The surface this binder covers combines an exposed β-strand edge, a short helical turn with acidic side chains around a leucine, and a neighbouring patch of nonpolar residues. It belongs to a Bacillota protein annotated as a cyanophage baseplate Pam3 plug gp18 domain-containing protein.

The target sequence, which may be one domain of that protein: MKNEYIPIDKELCPYEFSIQIGVELFRIEVLYNDVGDFFSVSLYREEEALVLGEKLVYGVPLFADMYTQAFPAPTIVPLDESGEENTVTYDNLGDSVFLVVDNQ

The starting design, a 77-residue minibinder: NPNRPPPTMESIALAIAAFRRKAEELGLSKRELIARLAERARRYRGRPELARLYIEAEDGNIWAFYVRDGRLVIERQ

This is the structural model for those sequences.
Amino acid sequence: MKNEYIPIDKELCPYEFSIQIGVELFRIEVLYNDVGDFFSVSLYREEEALVLGEKLVYGVPLFADMYTQAFPAPTIVPLDESGEENTVTYDNLGDSVFLVVDNQ
Amino acid sequence: NPNRPPPTMESIALAIAAFRRKAEELGLSKRELIARLAERARRYRGRPELARLYIEAEDGNIWAFYVRDGRLVIERQ
Repeated sequence: MKNEYIPIDKELCPYEFSIQIGVELFRIEVLYNDVGDFFSVSLYREEEALVLGEKLVYGVPLFADMYTQAFPAPTIVPLDESGEENTVTYDNLGDSVFLVVDNQ
Repeated sequence: NPNRPPPTMESIALAIAAFRRKAEELGLSKRELIARLAERARRYRGRPELARLYIEAEDGNIWAFYVRDGRLVIERQ
């Protein structure tokens, strides 16, 4: 099964947009910290902050603590599907590393 | 509008592409266009709707681009 990507343009940071994830509408805010060279995301639903400032870490699923049975979200993981990268950086996000969505 | 399907990953990607093309059309980088939107947000802080840039993406969706609280907002109309 081919995975989808959450579209990220690092040059737009800080920015936000609303997107359907699973069957629900969410608002995503994407920030970049140039001191630490990392990205973070926040997730909102109906103006409620579900996740604030979660760091994008290579191979670590996002939003894992916010799943409920009533609103299953697909797994979102920063990955390079070629396997050549092992970190998320400004240089590689959107080029070789993508926010891969797995609709299980 | 609750009767429209929510924005998809593909539609957001097209909105971002449209923003890039608008910046190129104006002879600006994406960061420069965002900076202009931020300046307009300050100029029109009492009437924020006047600071929004509306762009039609390839799928026909119209998107508002504006700066709020230091962030670029991408919002389907």

The binder meets this surface with an N-terminal loop, two helices and its second and third strands. All structures here are computed, so every effect on binding is a prediction rather than a measurement. Each candidate adds one mutation to the parent, meaning the best design so far, and is compared with it.

Q: What is the net effect on binding when the parent takes the K30Q mutation?

A: A large predicted loss. Lys30, on the binder's second helix, forms salt bridges with target Asp9 and Glu11 and rests against target Leu12. Glutamine removes the positive charge, a likely cost beside two carboxylates. This candidate has no reliably modelled pose, so its new contacts cannot be described.

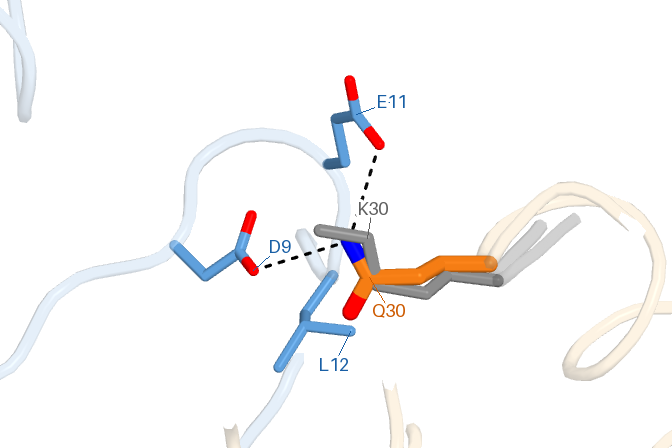
K30Q with target Asp9, Glu11 and Leu12, showing the old side chain in gray, the new one in orange and target residues in blue. Each close-up shows one of several predicted models, with close polar atoms joined by dashes; the discussion ignores those that don't recur across predictions.

Q: Would you expect K30A to help the binder engage the target?

A: No, it is predicted to hinder engagement. Alanine loses both salt bridges and only grazes target Glu11 and Leu12. Binder Arg20 now pairs with target Asp9 and Glu11, but apparently cannot make up for the lysine.

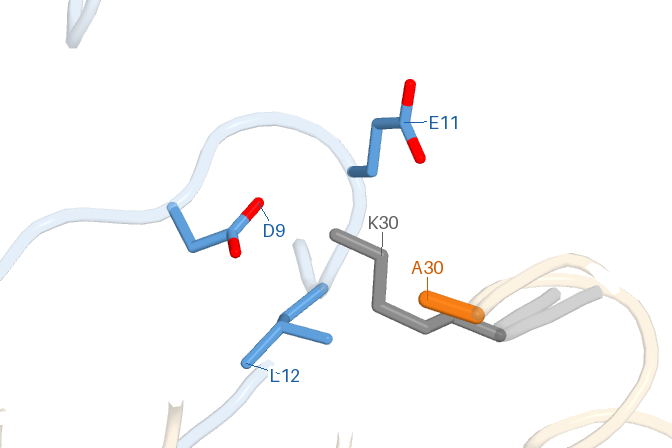
K30A beside target Asp9, Glu11 and Leu12.

Q: True or false: relative to the parent, R71E would favor binding?

A: False; predicted binding is about the same. Arg71, on the binder's third strand, lies against target Pro14 and forms a salt bridge with target Glu29. Glutamate still touches both, but puts a negative charge near target Glu16 and Glu29. The contacts do not explain why this is tolerated. The parent keeps Arg71.

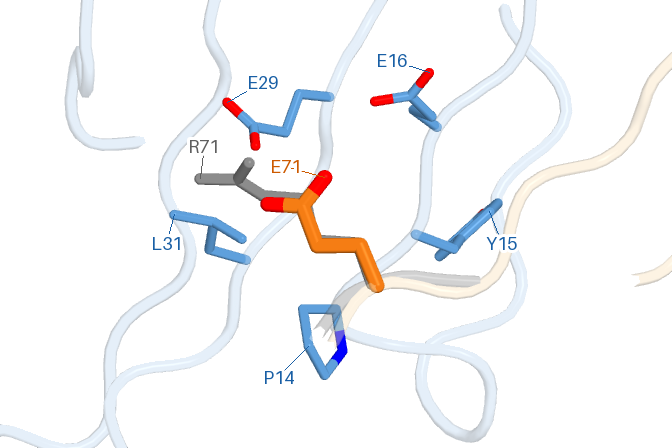
R71E with target Pro14, Tyr15, Glu16, Glu29 and Leu31.

Q: In which direction, if any, does I74N move binding?

A: Downward: predicted binding deteriorates. Ile74, also on the binder's third strand, leans on target Tyr15 and makes a backbone hydrogen bond with target Glu16. Asparagine keeps both contacts and adds a hydrogen bond to that tyrosine, which binder Ile16 now touches too. The new bond probably does not repay the loss of a nonpolar side chain against the aromatic ring.

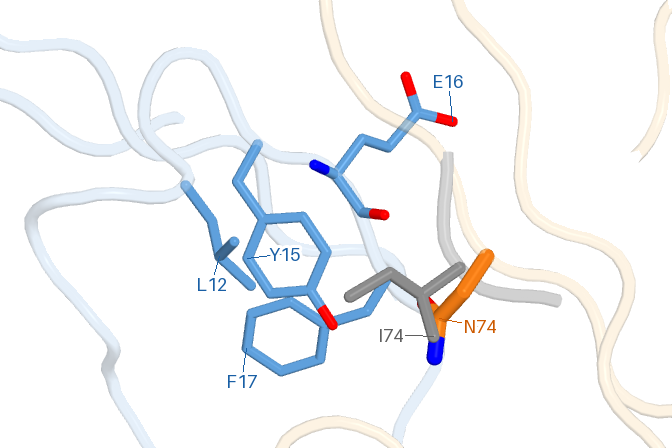
I74N with target Leu12, Tyr15, Glu16 and Phe17.

Q: How would you characterize the effect of K30E?

A: Unfavorable: modelled binding suffers. Glutamate still contacts target Glu11 and Leu12, but the lysine's salt bridges give way to a like charge near target Asp9. Binder Arg20 pairs with that aspartate, which may soften the blow. The contacts leave it unclear why reversing the charge costs less than neutral glutamine does.

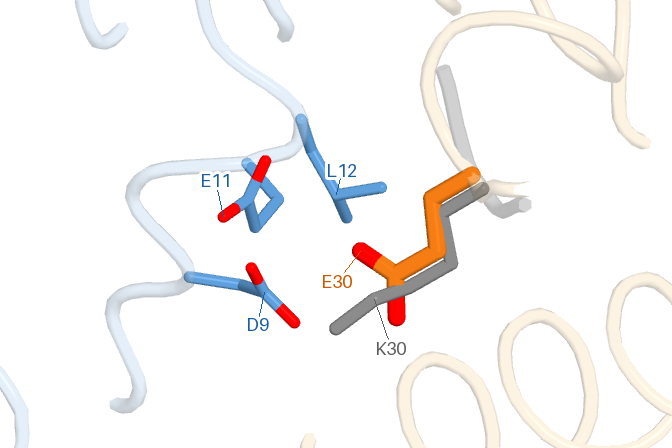
K30E beside target Asp9, Glu11 and Leu12.

Q: What does E10R do to binding on balance?

A: It brings a predicted net gain. Position 10 lies on the binder's first helix, and neither glutamate nor arginine holds a lasting contact with the target, so no direct interaction explains the result. One possibility is that a more positive binder suits this acidic target at long range. E10R is carried forward into the parent.

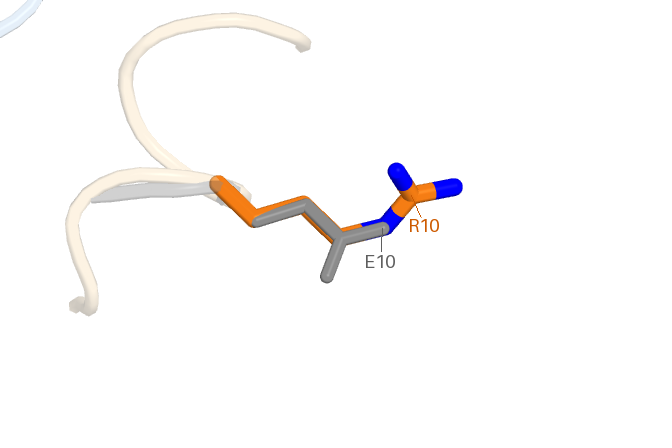
E10R, with no target residue close enough to be drawn.

Q: With Arg10 in the binder, would you expect K30A to help?

A: No, it is expected to hinder engagement severely. Alanine again gives up the salt bridges to target Asp9 and Glu11 and hardly reaches target Glu11 and Leu12, while binder Arg20 again pairs with both acids. Extra positive charge elsewhere seems to be no substitute for a well-placed lysine.

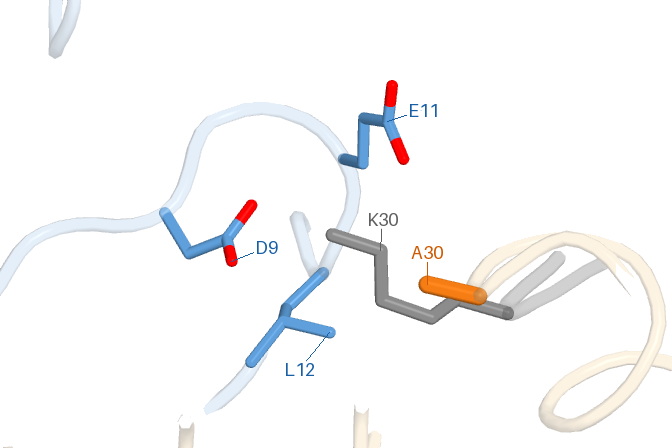
K30A with target Asp9, Glu11 and Leu12.

Q: True or false: M9Y would favor binding?

A: False; computed binding is essentially unchanged. Met9, on the binder's first helix, nestles among target Glu4, Ile6, Pro7, Ile19 and Val101. Tyrosine keeps all of these except the proline, suggesting that the patch accepts more than one large, mostly nonpolar side chain. The parent retains Met9.

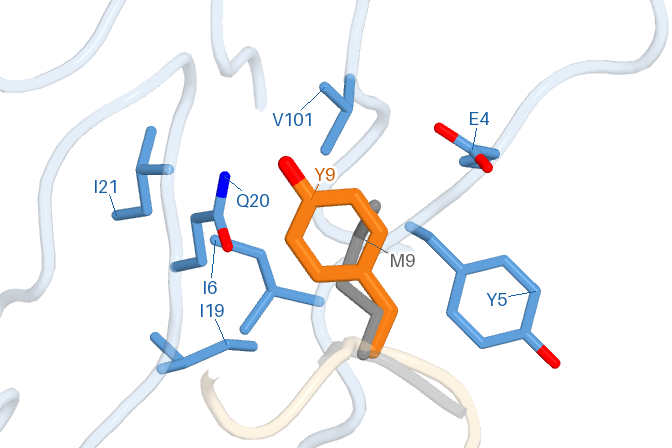
M9Y among target residues including Glu4, Ile6, Ile19 and Val101.

Q: Which way, if at all, does binding shift with P7S?

A: Downward, according to the prediction. Binder Pro7, in the N-terminal loop, touches target Ser18 and makes a backbone hydrogen bond with target Gln20. Serine holds no stable contact. Nearby, binder Pro6, Met9 and Ile12 lose touch with target Gln20, Glu4 and Ile19, respectively. Proline's ring restricts the backbone, so it plausibly holds this whole segment in position.

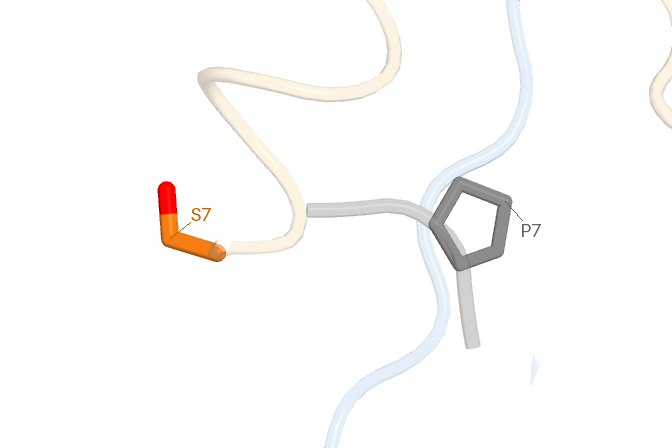
P7S, with the old binder laid onto the new pose and no target residue close enough to be drawn.

Q: How would you describe the effect of R43E on binding?

A: Favorable: predicted binding improves. Position 43 sits on the binder's second helix and has no persistent target contact before or after, so the contacts offer no explanation. This mutation also moves the charge in the opposite direction from E10R, which argues against a simple preference for a more positive binder. R43E joins E10R in the parent.

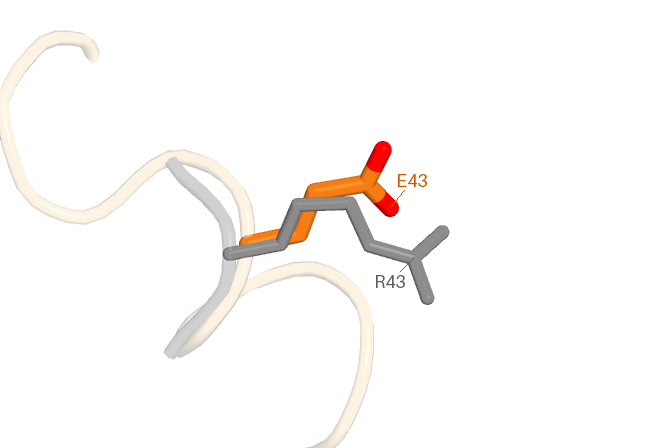
R43E, with no target residue near enough to appear.

Q: What is the net effect of A13F?

A: A net loss in modelled binding. Ala13, on the binder's first helix, sits against target Pro7. Phenylalanine, though much larger, only brushes that proline, and binder Ile16 loses its contact with it. The ring probably fits poorly where a methyl group lets the helix lie close.

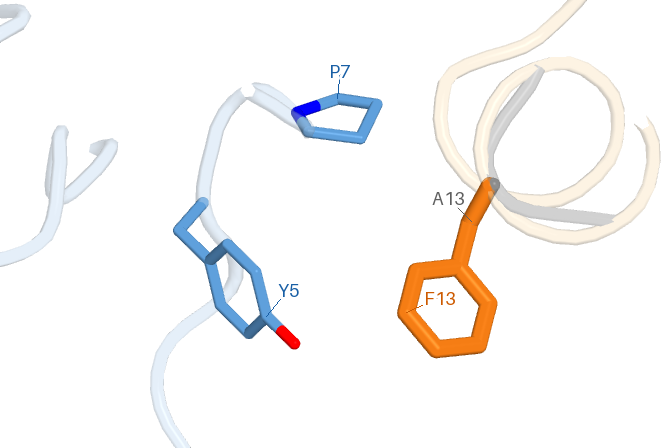
A13F with target Tyr5 and Pro7.

Q: Should I74M help the binder engage the target?

A: No, the prediction is that it hinders. Methionine preserves both the packing against target Tyr15 and the backbone hydrogen bond with target Glu16, so the contacts alone do not account for the loss. Isoleucine is branched at its β-carbon and favors strands, and the more flexible methionine may support this pairing less well.

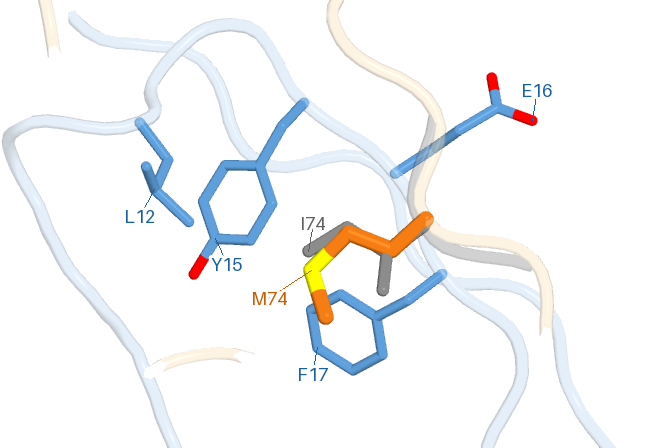
I74M with target Leu12, Tyr15, Glu16 and Phe17.

Q: True or false: compared with the parent, P6S would favor binding?

A: False; it is predicted to disfavor binding. Binder Pro6, in the N-terminal loop, rests on target Gln20. Serine keeps that contact and adds a hydrogen bond to the same residue, while binder Arg71 gains a contact with target Glu16. A looser loop may cost more than these additions return.

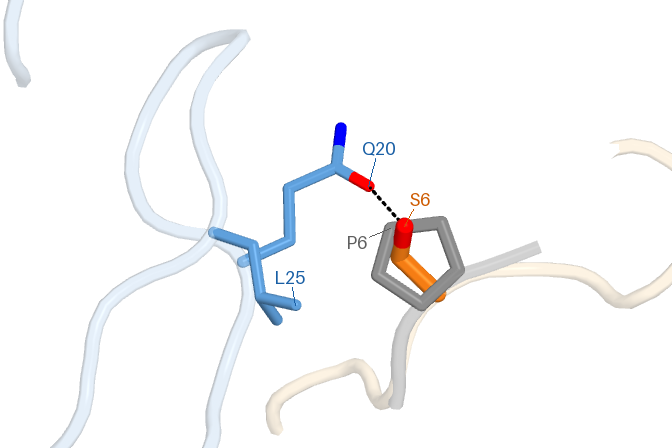
P6S with target Gln20 and Leu25.

Q: What is the direction of any change in binding with K30H?

A: Steeply downward in the prediction. Histidine still touches target Glu11 and Leu12 and hydrogen-bonds to the glutamate, but both of the lysine's salt bridges are gone. Binder Arg20 picks up target Asp9. Shorter than lysine and mostly uncharged at neutral pH, histidine is probably a poor partner for the acidic pair.

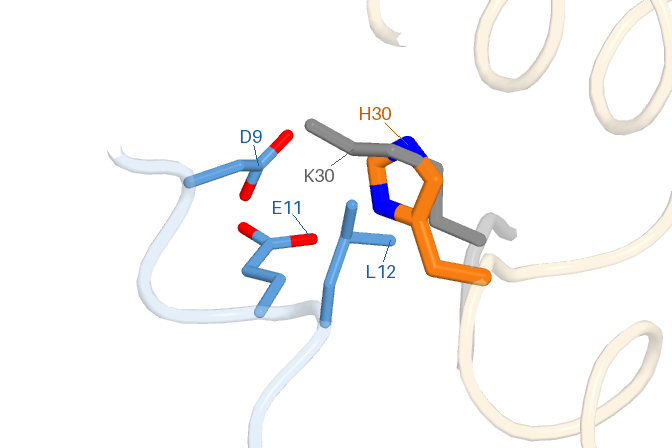
K30H beside target Asp9, Glu11 and Leu12.

Q: How would you characterize the effect of K30F?

A: Strongly unfavorable for computed binding. The ring lies against target Asp9, Glu11 and Leu12 but cannot form salt bridges, and neighbouring binder Arg31 loses its hydrogen bond to target Tyr90. Covering carboxylates without supplying a countercharge is generally costly, and that is likely the case here.

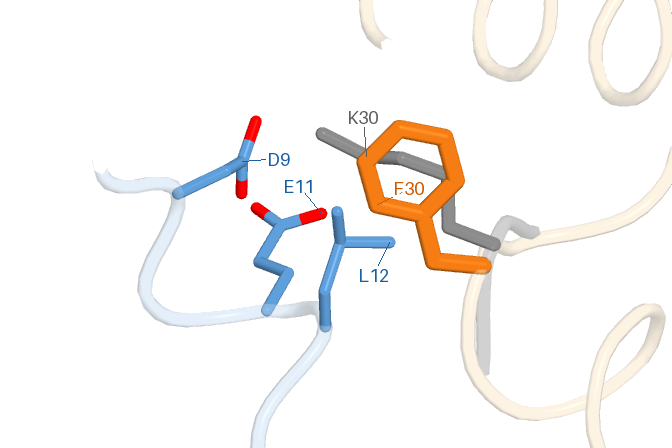
K30F beside target Asp9, Glu11 and Leu12.

Q: What is the net effect of giving the parent I12V?

A: A predicted gain in binding. Ile12, on the binder's first helix, contacts target Pro7, Phe17 and Ile19, and valine reaches the same residues with one carbon fewer. The unchanged contacts do not reveal the cause, though the smaller side chain may settle more comfortably into this nonpolar patch. I12V is carried forward.

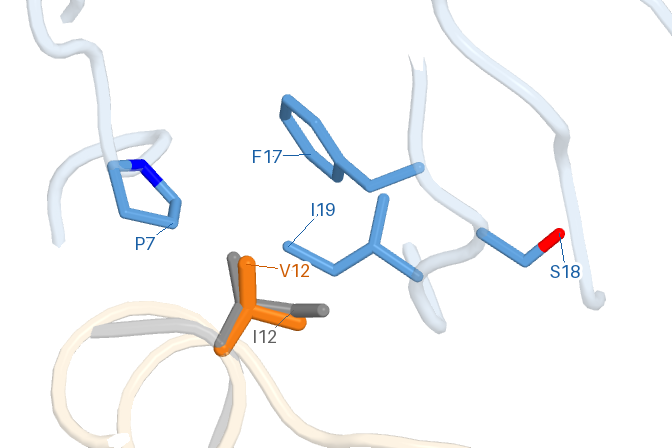
I12V with target Pro7, Phe17, Ser18 and Ile19.

Q: Would you expect I74W to help engagement?

A: No, it is predicted to hinder it greatly. Tryptophan spreads beyond target Tyr15 to Leu12 and Phe17, but the backbone hydrogen bond with target Glu16 disappears. Binder Leu72 also loses target Tyr15, while binder Ile16 gains target Ile8. The bulky ring seems to win its extra contacts at the expense of strand pairing.

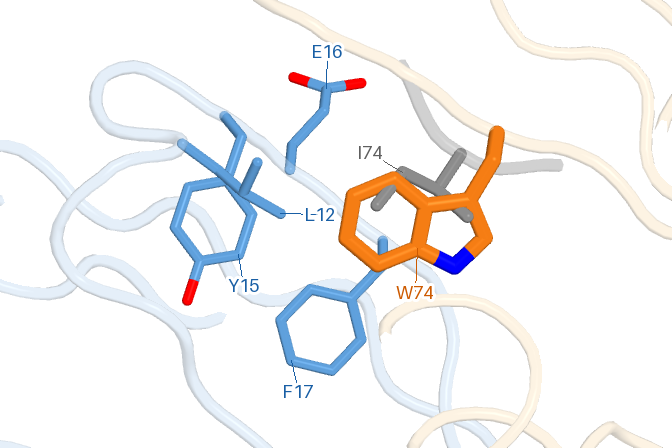
I74W with target Leu12, Tyr15, Glu16 and Phe17.

Q: True or false: I16E would favor binding?

A: False; modelled binding weakens. Ile16, on the binder's first helix, touches target Pro7, Asp9 and Leu12. Glutamate keeps the proline and leucine contacts and hydrogen-bonds to target Tyr15, and binder Arg71 gains a contact with target Glu16. Placing a carboxylate among nonpolar residues, near an acidic patch, probably outweighs the new bond.

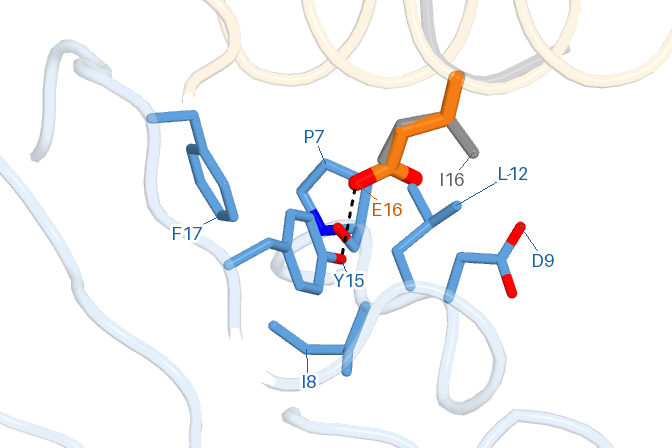
I16E among target residues including Pro7, Asp9, Leu12 and Tyr15.

The best design overall carries E10R, I12V and R43E, and its predicted binding is far better than that of the starting design, with a confidently modelled interface.

Its sequence: NPNRPPPTMRSVALAIAAFRRKAEELGLSKRELIARLAERAREYRGRPELARLYIEAEDGNIWAFYVRDGRLVIERQ

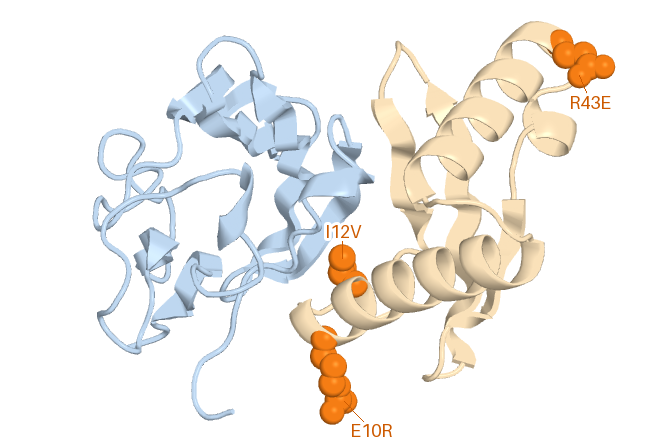
The whole final complex, with the target in pale blue, the binder in pale orange and the side chains that differ from the start as orange spheres.

So what does this target want from a binder? The predictions favor lysine at binder position 30, bridging target Asp9 and Glu11; every replacement tried does worse. They also favor an intact strand pairing, with binder Leu72 and Ile74 bonded to the backbone around target Pro14 and Glu16, and that isoleucine against target Tyr15. In the binder's N-terminal loop, prolines at positions 6 and 7 are preferred to serine beside target Gln20.

Along the binder's first helix, the predictions favor nonpolar side chains sized to fit: methionine or tyrosine at 9, valine at 12, alanine at 13 and isoleucine at 16. Binder Arg10 and Glu43 are favored for reasons the contacts do not show, while position 71 tolerates either charge.

The modelled results argue against removing the positive charge at binder position 30, putting large rings at 13 or 74, and trading nonpolar side chains at 6, 16 or 74 for polar ones, even when the trade adds a hydrogen bond.